An arginine on a strand of bS16, a protein of the bacterial small ribosomal subunit, offered a binder several things at once: a positive charge to pair with, hydrogen bond donors, and a long side chain to lean against. It lay within the site of a designed nanobody, which was edited variant by variant, always working from the best design so far. Nothing was tested at the bench, so the structures and binding effects here are all computed predictions.

The target sequence: MVIVRLARGGSKKRPFFNIHVCDSRTRRDGRFIERLGYYNPVAAGQATRLVVDLERLAFWQSNGAQLSDTVARLVKEFKAQPAAEAPAAE

The starting nanobody, numbered sequentially along its chain: QVQLVESGGGLVQAGGSLRLSCAVSGRTLGAKPKGWFRQAPGKEREFVATINWGGGETLYADSVKGRFTISRDTAKNMVFLQMNSLKIEDTALYYCAVNTFSTSLLDPDYGVYDYWGQGTQVTVSS

Computed backbone of the complex, before any changes:
């Protein structure tokens, strides 16, 4: 089963999370199929707090991927943001 | 495969200058933002500067503004850090890094960057 979940990155002193497409049957931490974005709960200044590649997310959801509860909440939050907050990835 | 190779480090007197270079192999990463980070022993990795590839926009840490300049050579897929007015506290291992997720975002958080070099040592003596 393919799921979209947070994976902790960064340092142990500072939380930082990647949004990963993963196979839920795999026990190995950190292994993922695709990075869809990231969430930096302590972002300050010029750091971006939340970004999600909605086009790739839609692709995975159309192929049966399930979102964790936390990712679903973050995706809803990202979709509620003004379109100009993060320039499109080019 | 993707490799980042830093060079140009060394020993320099306070007030002196050094120019770091980072060669990025793998043309599929050519249009991605690149940056410099540094780490002194016992400290967390610290943001220094980042540059995007399209417009050449830059972002600097407050501690290096006015002294350091990040630049790029898009044809050679290289990024540079010109360091002037060096201070003892600039002593650190300097890393080059690439953010593969975005083509335009300038983000000072090191967690954003996917690929890292092995680093080049800069030592500033009094």
């Amino acid at each position: 089963m393919v799921i979209v979940r947070l994976a902790r990155g960064g340092s142990k002193k500072r939380p930082f999370f990647n949004i990963h497409v993963c196979d839920s049957r795999t026990r190995r931490d950190g292994r993922f199929i695709e990075r869809l974005g990231y969430y930096n709960p302590v972002a300050a200044g010029q750091a971006t707090r939340l970004v999600v590649d909605l086009e790739r997310l839609a692709f995975w959801q159309s192929n049966g991927a399930q979102l964790s509860d936390t990712v679903a909440r973050l995706v809803k939050e990202f979709k509620a943001q003004p379109a100009a907050e993060a320039p499109a990835a080019e | 495969q993707v490799q980042l190779v830093e060079s140009g480090g060394g020993l320099v007197q306070a007030g002196g200058s050094l120019r770091l270079s980072c060669a990025v192999s793998g043309r599929t990463l050519g249009a991605k933002p690149k940056g410099w980070f540094r780490q002194a022993p016992g400290k967390e990795r610290e943001f220094v500067a980042t540059i995007n590839w399209g417009g050449g926009e830059t972002l600097y840490a407050d501690s290096v503004k006015g002294r350091f300049t990040i630049s790029r050579d898009t044809a050679k897929n290289m990024v540079f850090l010109q360091m002037n007015s060096l201070k003892i506290e600039d002593t650190a291992l300097y890393y080059c890094a690439v953010n593969t997720f975005s083509t335009s975002l300038l983000d000072p958080d090191y967690g954003v960057y996917d690929y890292w070099g092995q680093g080049t040592q800069v030592t500033v003596s009094s």

The starting binder made most of its contacts through CDR3. Its Asp114 formed a salt bridge with that arginine, the target's Arg35, while its Asp109 paired with the target's Arg14. Binder Phe101 lay across the target's strands, and binder Val112 rested against target Phe16 and Tyr38. From CDR2, Leu59 reached Gln46 in a target loop.

The first variant combined L59N in CDR2 with S102V in CDR3, and predicted affinity decreased. Binder Leu59 had leaned on target Gln46, whereas Ser102 had no consistent partner. The variant could not be placed reliably on the target, so its new contacts were unknown and neither edit could be singled out.

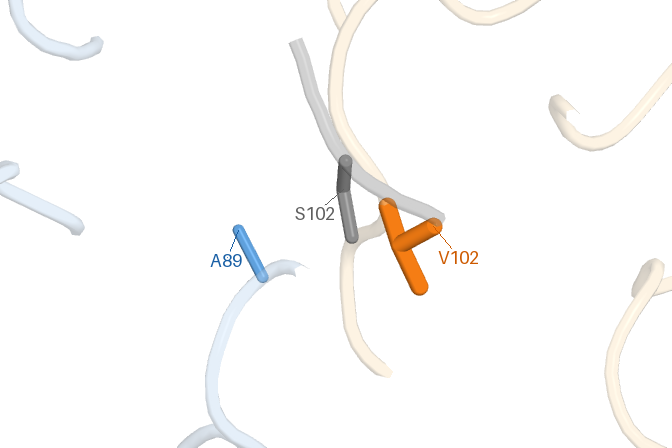
S102V near target Ala89, overlaid on the earlier pose, with the old side chain gray, the new one orange and the target blue. Only one of the repeated predictions is pictured each time, with dashes for its possible hydrogen bonds; the description keeps to bonds found in a majority of the models.

L106Y, in CDR3, lowered predicted affinity. The binder's leucine had only grazed target Gln46, and the tyrosine version had no dependable binding position. Such a faint original contact did little to explain the loss.

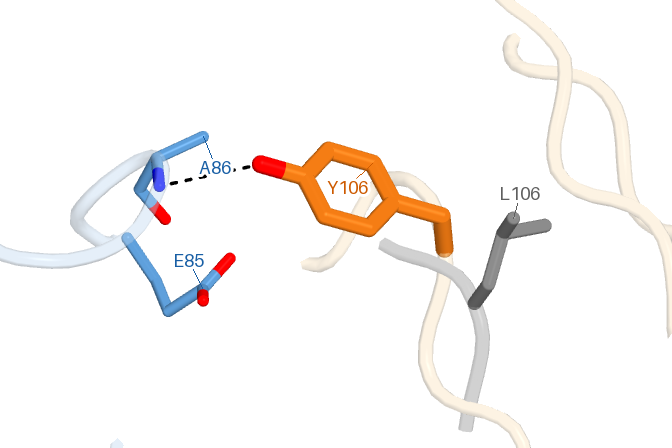
L106Y beside target Glu85 and Ala86.

Pairing L59D with D114E brought a decrease in predicted affinity. One edit put a charge where the binder's leucine had met target Gln46, and the other lengthened the acid that paired with target Arg35. Keeping a charge does not guarantee keeping a salt bridge's geometry, but the modelled complex was uncertain and either edit could have been responsible.

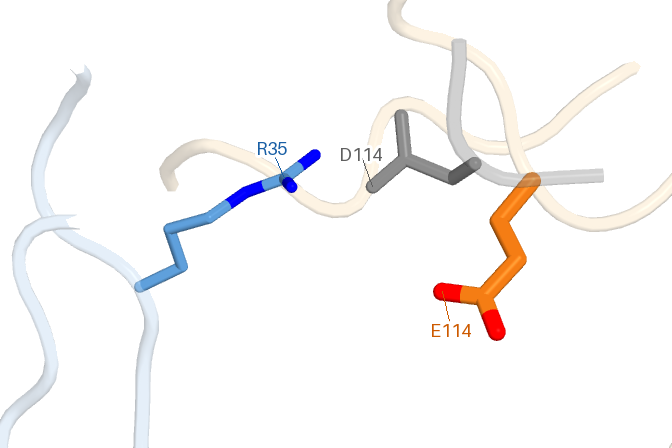
D114E next to target Arg35.

With L59Q alone, predicted affinity fell. The binder's leucine had packed against target Gln46, and although two glutamines can hydrogen bond in principle, no trustworthy arrangement emerged. Together with the asparagine and aspartate variants, this suggested that a nonpolar surface suited the position better than a polar tip.

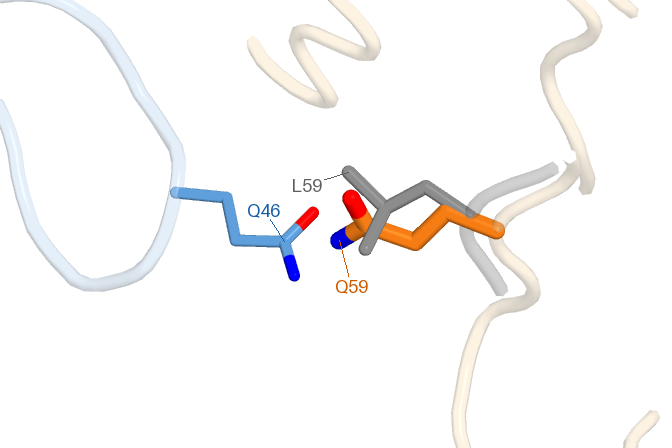
L59Q alongside target Gln46.

The CDR3 edit D107S decreased predicted affinity. The binder's aspartate had hydrogen bonded to target Tyr38 and the backbone of Thr48 while resting on Ala47. Serine is shorter and uncharged, so it probably could not span those partners, though its placement remained unresolved.

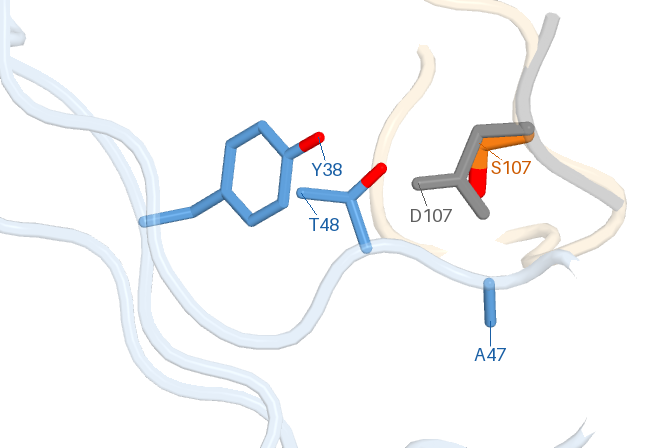
D107S among target Tyr38, Ala47 and Thr48.

G111L added a side chain to CDR3, and predicted affinity increased. Glycine had scarcely reached target Phe16, but leucine packed against it. Covering an aromatic side chain with a hydrophobic neighbor was the likely benefit, apparently outweighing a lost contact between binder Thr103 and target Glu90. This variant replaced the start as the best design so far.

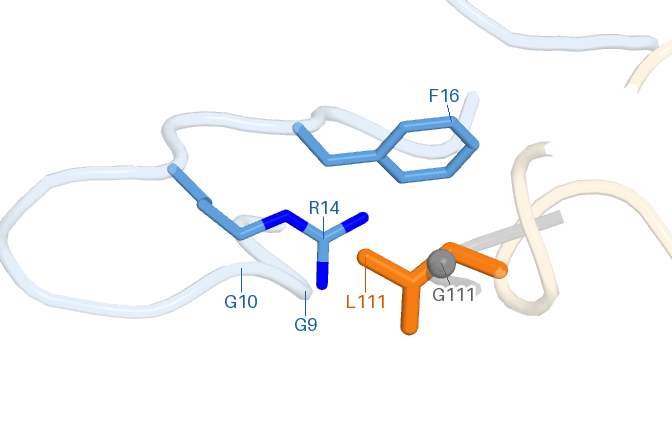
G111L with target Gly9, Gly10, Arg14 and Phe16.

On that background, D109S and V112L together sent predicted affinity sharply down. Binder Asp109 had held a salt bridge to target Arg14 and a hydrogen bond to Asn40. Binder Val112 had sat against target Phe16 and Tyr38, its backbone hydrogen bonded to Arg35. Lost charge, added bulk or both might explain why the variant had no convincing fit.

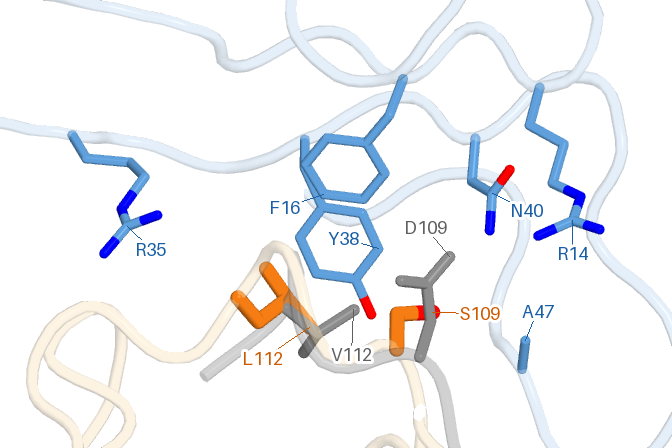
D109S and V112L amid target Arg14, Phe16, Arg35, Tyr38 and Asn40.

F101V, which trimmed a CDR3 ring to a small branched side chain, produced a large increase in predicted affinity. Phenylalanine had covered the target strand from Arg35 through Tyr38 and also touched Val51. Valine kept the strand contacts and let go of Val51, while binder Asp114 gained packing against target Arg35. The smaller residue may have let the loop settle more comfortably on the strand. F101V was carried forward with G111L.

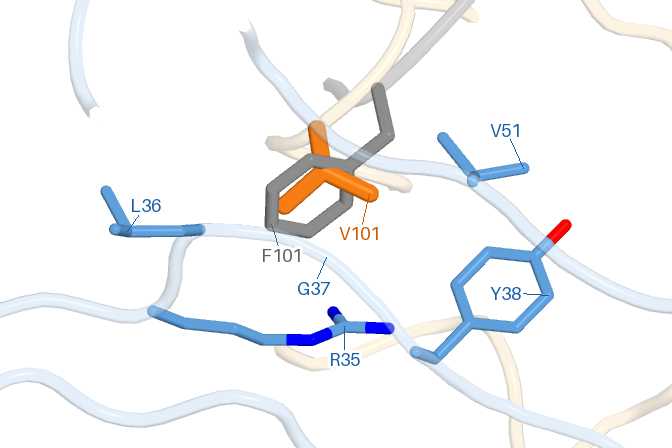
F101V against target Arg35, Leu36, Gly37, Tyr38 and Val51.

Next came T100S with L105R, both in CDR3, and predicted affinity dropped steeply. Binder Thr100 had only brushed target Arg35, while binder Leu105 had packed against target Thr48. Trading that leucine for a long, charged side chain could have disturbed the packing, but the edits came together and gave no reliable structure to inspect.

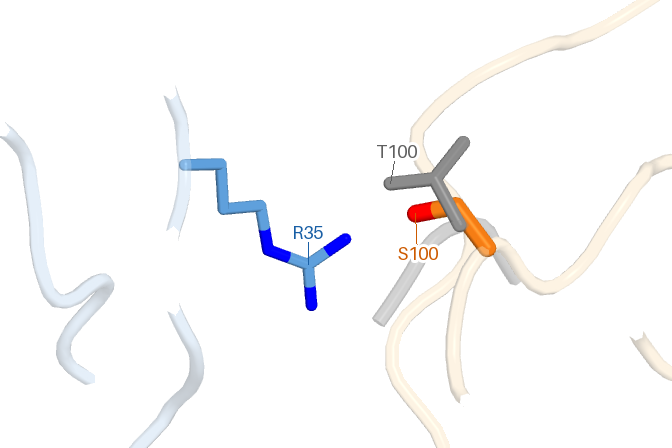
T100S near target Arg35, with the variant superimposed on the earlier pose.

A variant carrying L59S and Y110V showed a large decrease in predicted affinity. Serine removed the binder leucine that met target Gln46, echoing the earlier polar replacements. In CDR3, Tyr110 by then made only glancing contact with target Arg14, though its ring might have supported the loop's shape. The new complex was too uncertain to separate these possibilities.

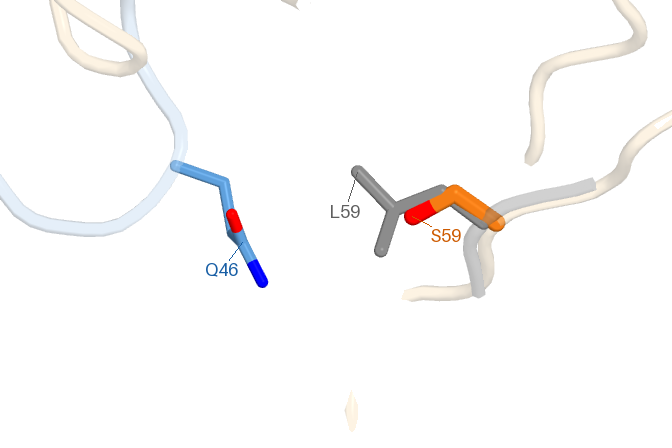
L59S by target Gln46, shown on the earlier design's pose.

After D114L, predicted affinity was much lower. The binder's aspartate had both packed against target Arg35 and formed a salt bridge with it, whereas leucine hardly made contact. Because this edit stood alone, it was good evidence that the arginine favored a negatively charged partner here.

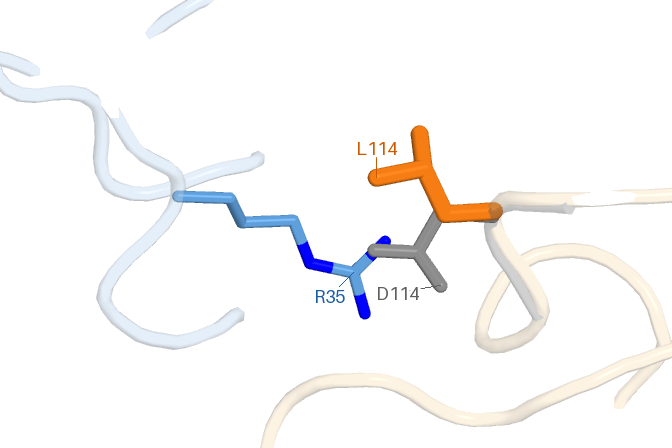
D114L facing target Arg35.

T100S returned alongside S102R, and predicted affinity rose. Binder Ser100 hydrogen bonded to target Arg35, which threonine had merely skimmed. Binder Arg102, replacing a serine with no steady partner, packed against target Asp53 and formed salt bridges with Asp53 and the helix residue Glu55.

Some packing disappeared: binder Val101 left target Tyr38, binder Leu105 left target Thr48, and binder Leu111 left target Gly10. The new polar contacts, including a positive charge facing an acidic patch, presumably more than compensated, although this variant could not divide the credit. Both edits joined the best design so far.

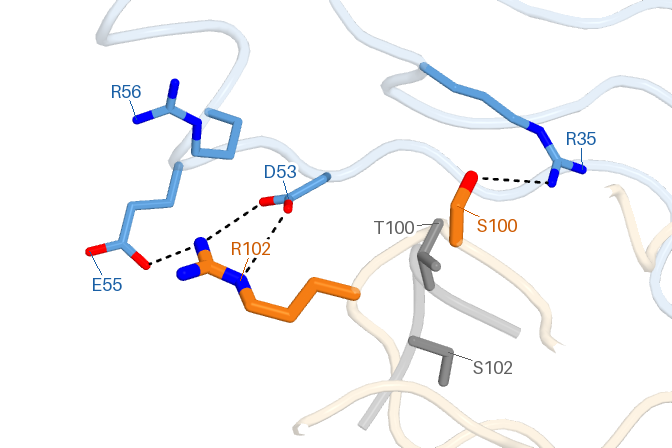
T100S and S102R with target Arg35, Asp53, Glu55 and Arg56.

V112W cut predicted affinity substantially. The binder's valine had fitted against target Phe16 and Tyr38 while its backbone bonded to Arg35, and with tryptophan no credible binding position was found. Aromatic neighbors can make another ring look attractive, but this space was probably too tight for one, a reading consistent with the earlier variant containing V112L.

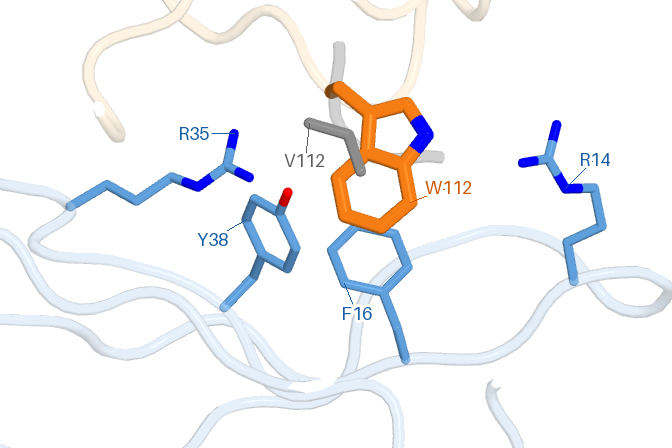
V112W among target Arg14, Phe16, Arg35 and Tyr38.

When L111A was combined with D114I, predicted affinity decreased. Binder Leu111 had touched target Ser11, Arg14 and Phe16, of which alanine retained only Phe16. Binder Ile114 still packed against target Arg35 but could not form the salt bridge. Both losses plausibly contributed, given the single edits at these positions.

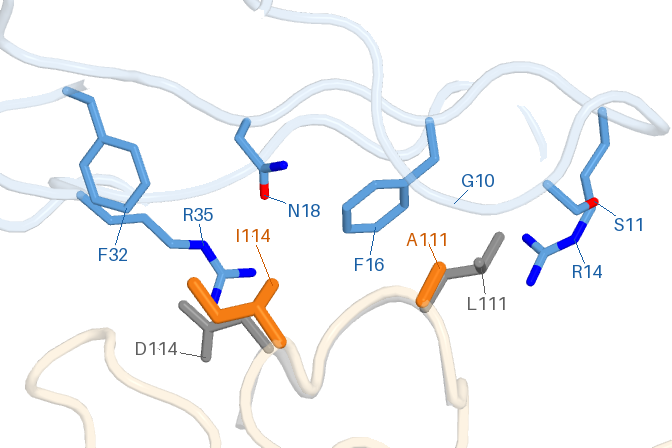
L111A and D114I near target Ser11, Arg14, Phe16 and Arg35.

T103N, in CDR3, reduced predicted affinity. Asparagine packed against target Val51, which threonine had barely reached. Elsewhere, binder Leu105 regained target Thr48, and binder Leu111 exchanged target Ser11 for Gly10. These contacts did not account for the decrease, a reminder that added packing need not mean an improvement.

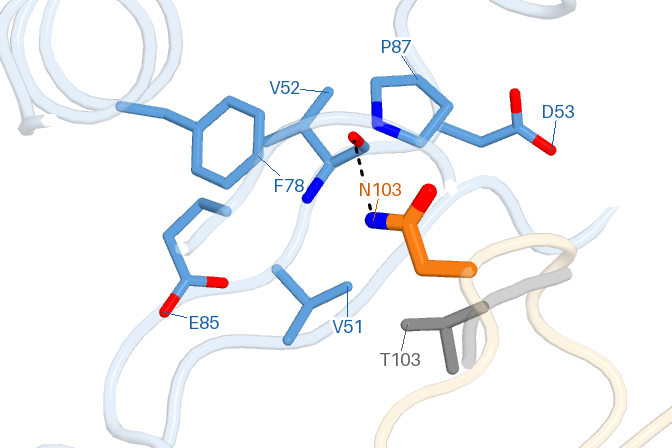
T103N beside target Val51, Val52 and Asp53.

At the neighboring position, S104M led to a steep fall in predicted affinity. The binder's serine had rested against Ala88, in the loop near the target's C terminus. Methionine may have been too long for that spot, but the variant's placement was too doubtful to confirm crowding.

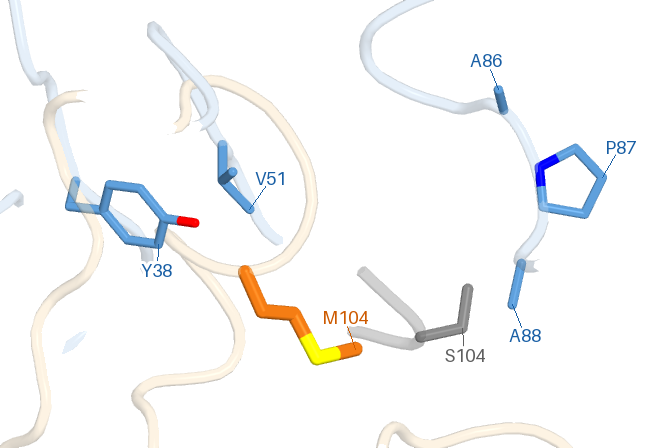
S104M laid over the earlier pose, near target Ala86, Pro87 and Ala88.

With R102T, predicted affinity decreased greatly. The binder's arginine had engaged target Asp53 and Glu55, while threonine found no lasting partner. The binder also shifted on the target, and its Leu111 lost contact with target Ser11. Since binder Ser100 was still present, this supported the idea that the arginine's reach and charge mattered in their own right.

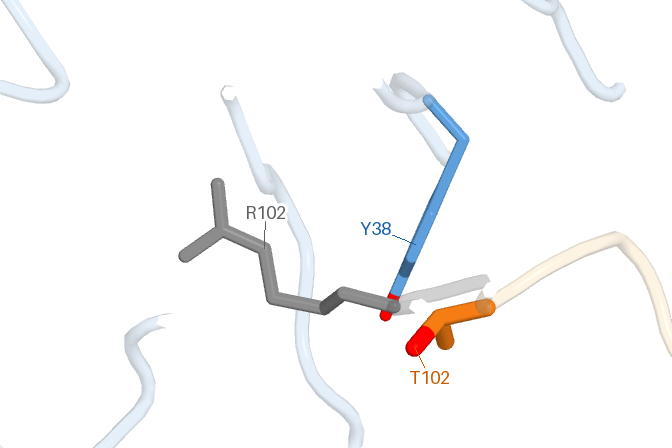
R102T with target Tyr38, the previous binder overlaid on the new pose.

D109N swapped an acid for its amide, and predicted affinity plunged. The binder's aspartate had paired with target Arg14 and hydrogen bonded to Asn40; the asparagine variant could not be positioned with confidence. Asparagine has nearly the same size and can still hydrogen bond, so the missing charge was the likeliest cause, in keeping with the variant containing D109S.

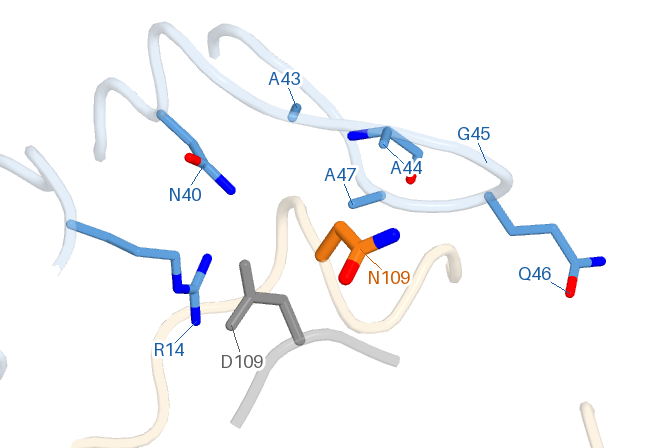
D109N on the earlier pose, near target Arg14, Asn40 and Gln46.

Introducing S100W and V101Y together caused a large drop in predicted affinity. Binder Ser100 had hydrogen bonded to target Arg35, and binder Val101 had lain along target Arg35, Leu36 and Gly37. No clear binding arrangement survived. Bulky rings probably fitted poorly so close to the strand, as F101V had suggested, though neither edit was tested alone.

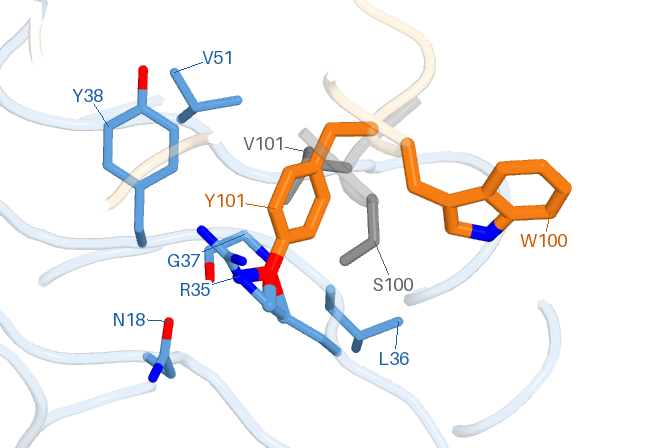
S100W and V101Y against target Arg35, Leu36, Gly37 and Tyr38.

The best design overall carried T100S, F101V, S102R and G111L, all in CDR3. Its predicted affinity was far higher than that of the starting nanobody, and its interface was modelled with confidence.

The final sequence: QVQLVESGGGLVQAGGSLRLSCAVSGRTLGAKPKGWFRQAPGKEREFVATINWGGGETLYADSVKGRFTISRDTAKNMVFLQMNSLKIEDTALYYCAVNSVRTSLLDPDYLVYDYWGQGTQVTVSS

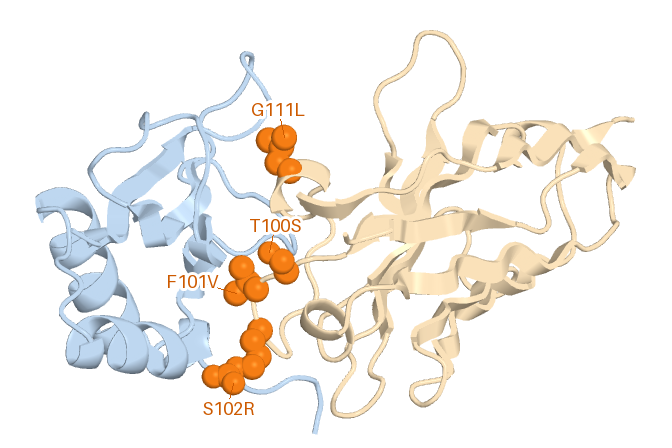
The final complex, with the target pale blue, the binder pale orange and the side chains that differ from the start as orange spheres.

Against bS16, the predictions favored a binder that met the site's charges with opposite ones: Asp109 for target Arg14, Asp114 for target Arg35, and Arg102 for target Asp53 and Glu55. Hydrogen bonds accompanied these pairs, from binder Asp107 to target Tyr38 and the Thr48 backbone, and from binder Ser100 to target Arg35, although the serine's own contribution was never isolated.

For packing, the predictions favored aliphatic side chains sized to their places. That meant a compact valine at binder position 101 on the target strand, another at 112 against target Phe16 and Tyr38, a leucine at 111 to reach target Phe16, and a leucine at 59 beside target Gln46. They argued against neutralizing the binder's paired charges, making position 59 polar, or putting large side chains at 101, 104 and 112, where small residues already met the target.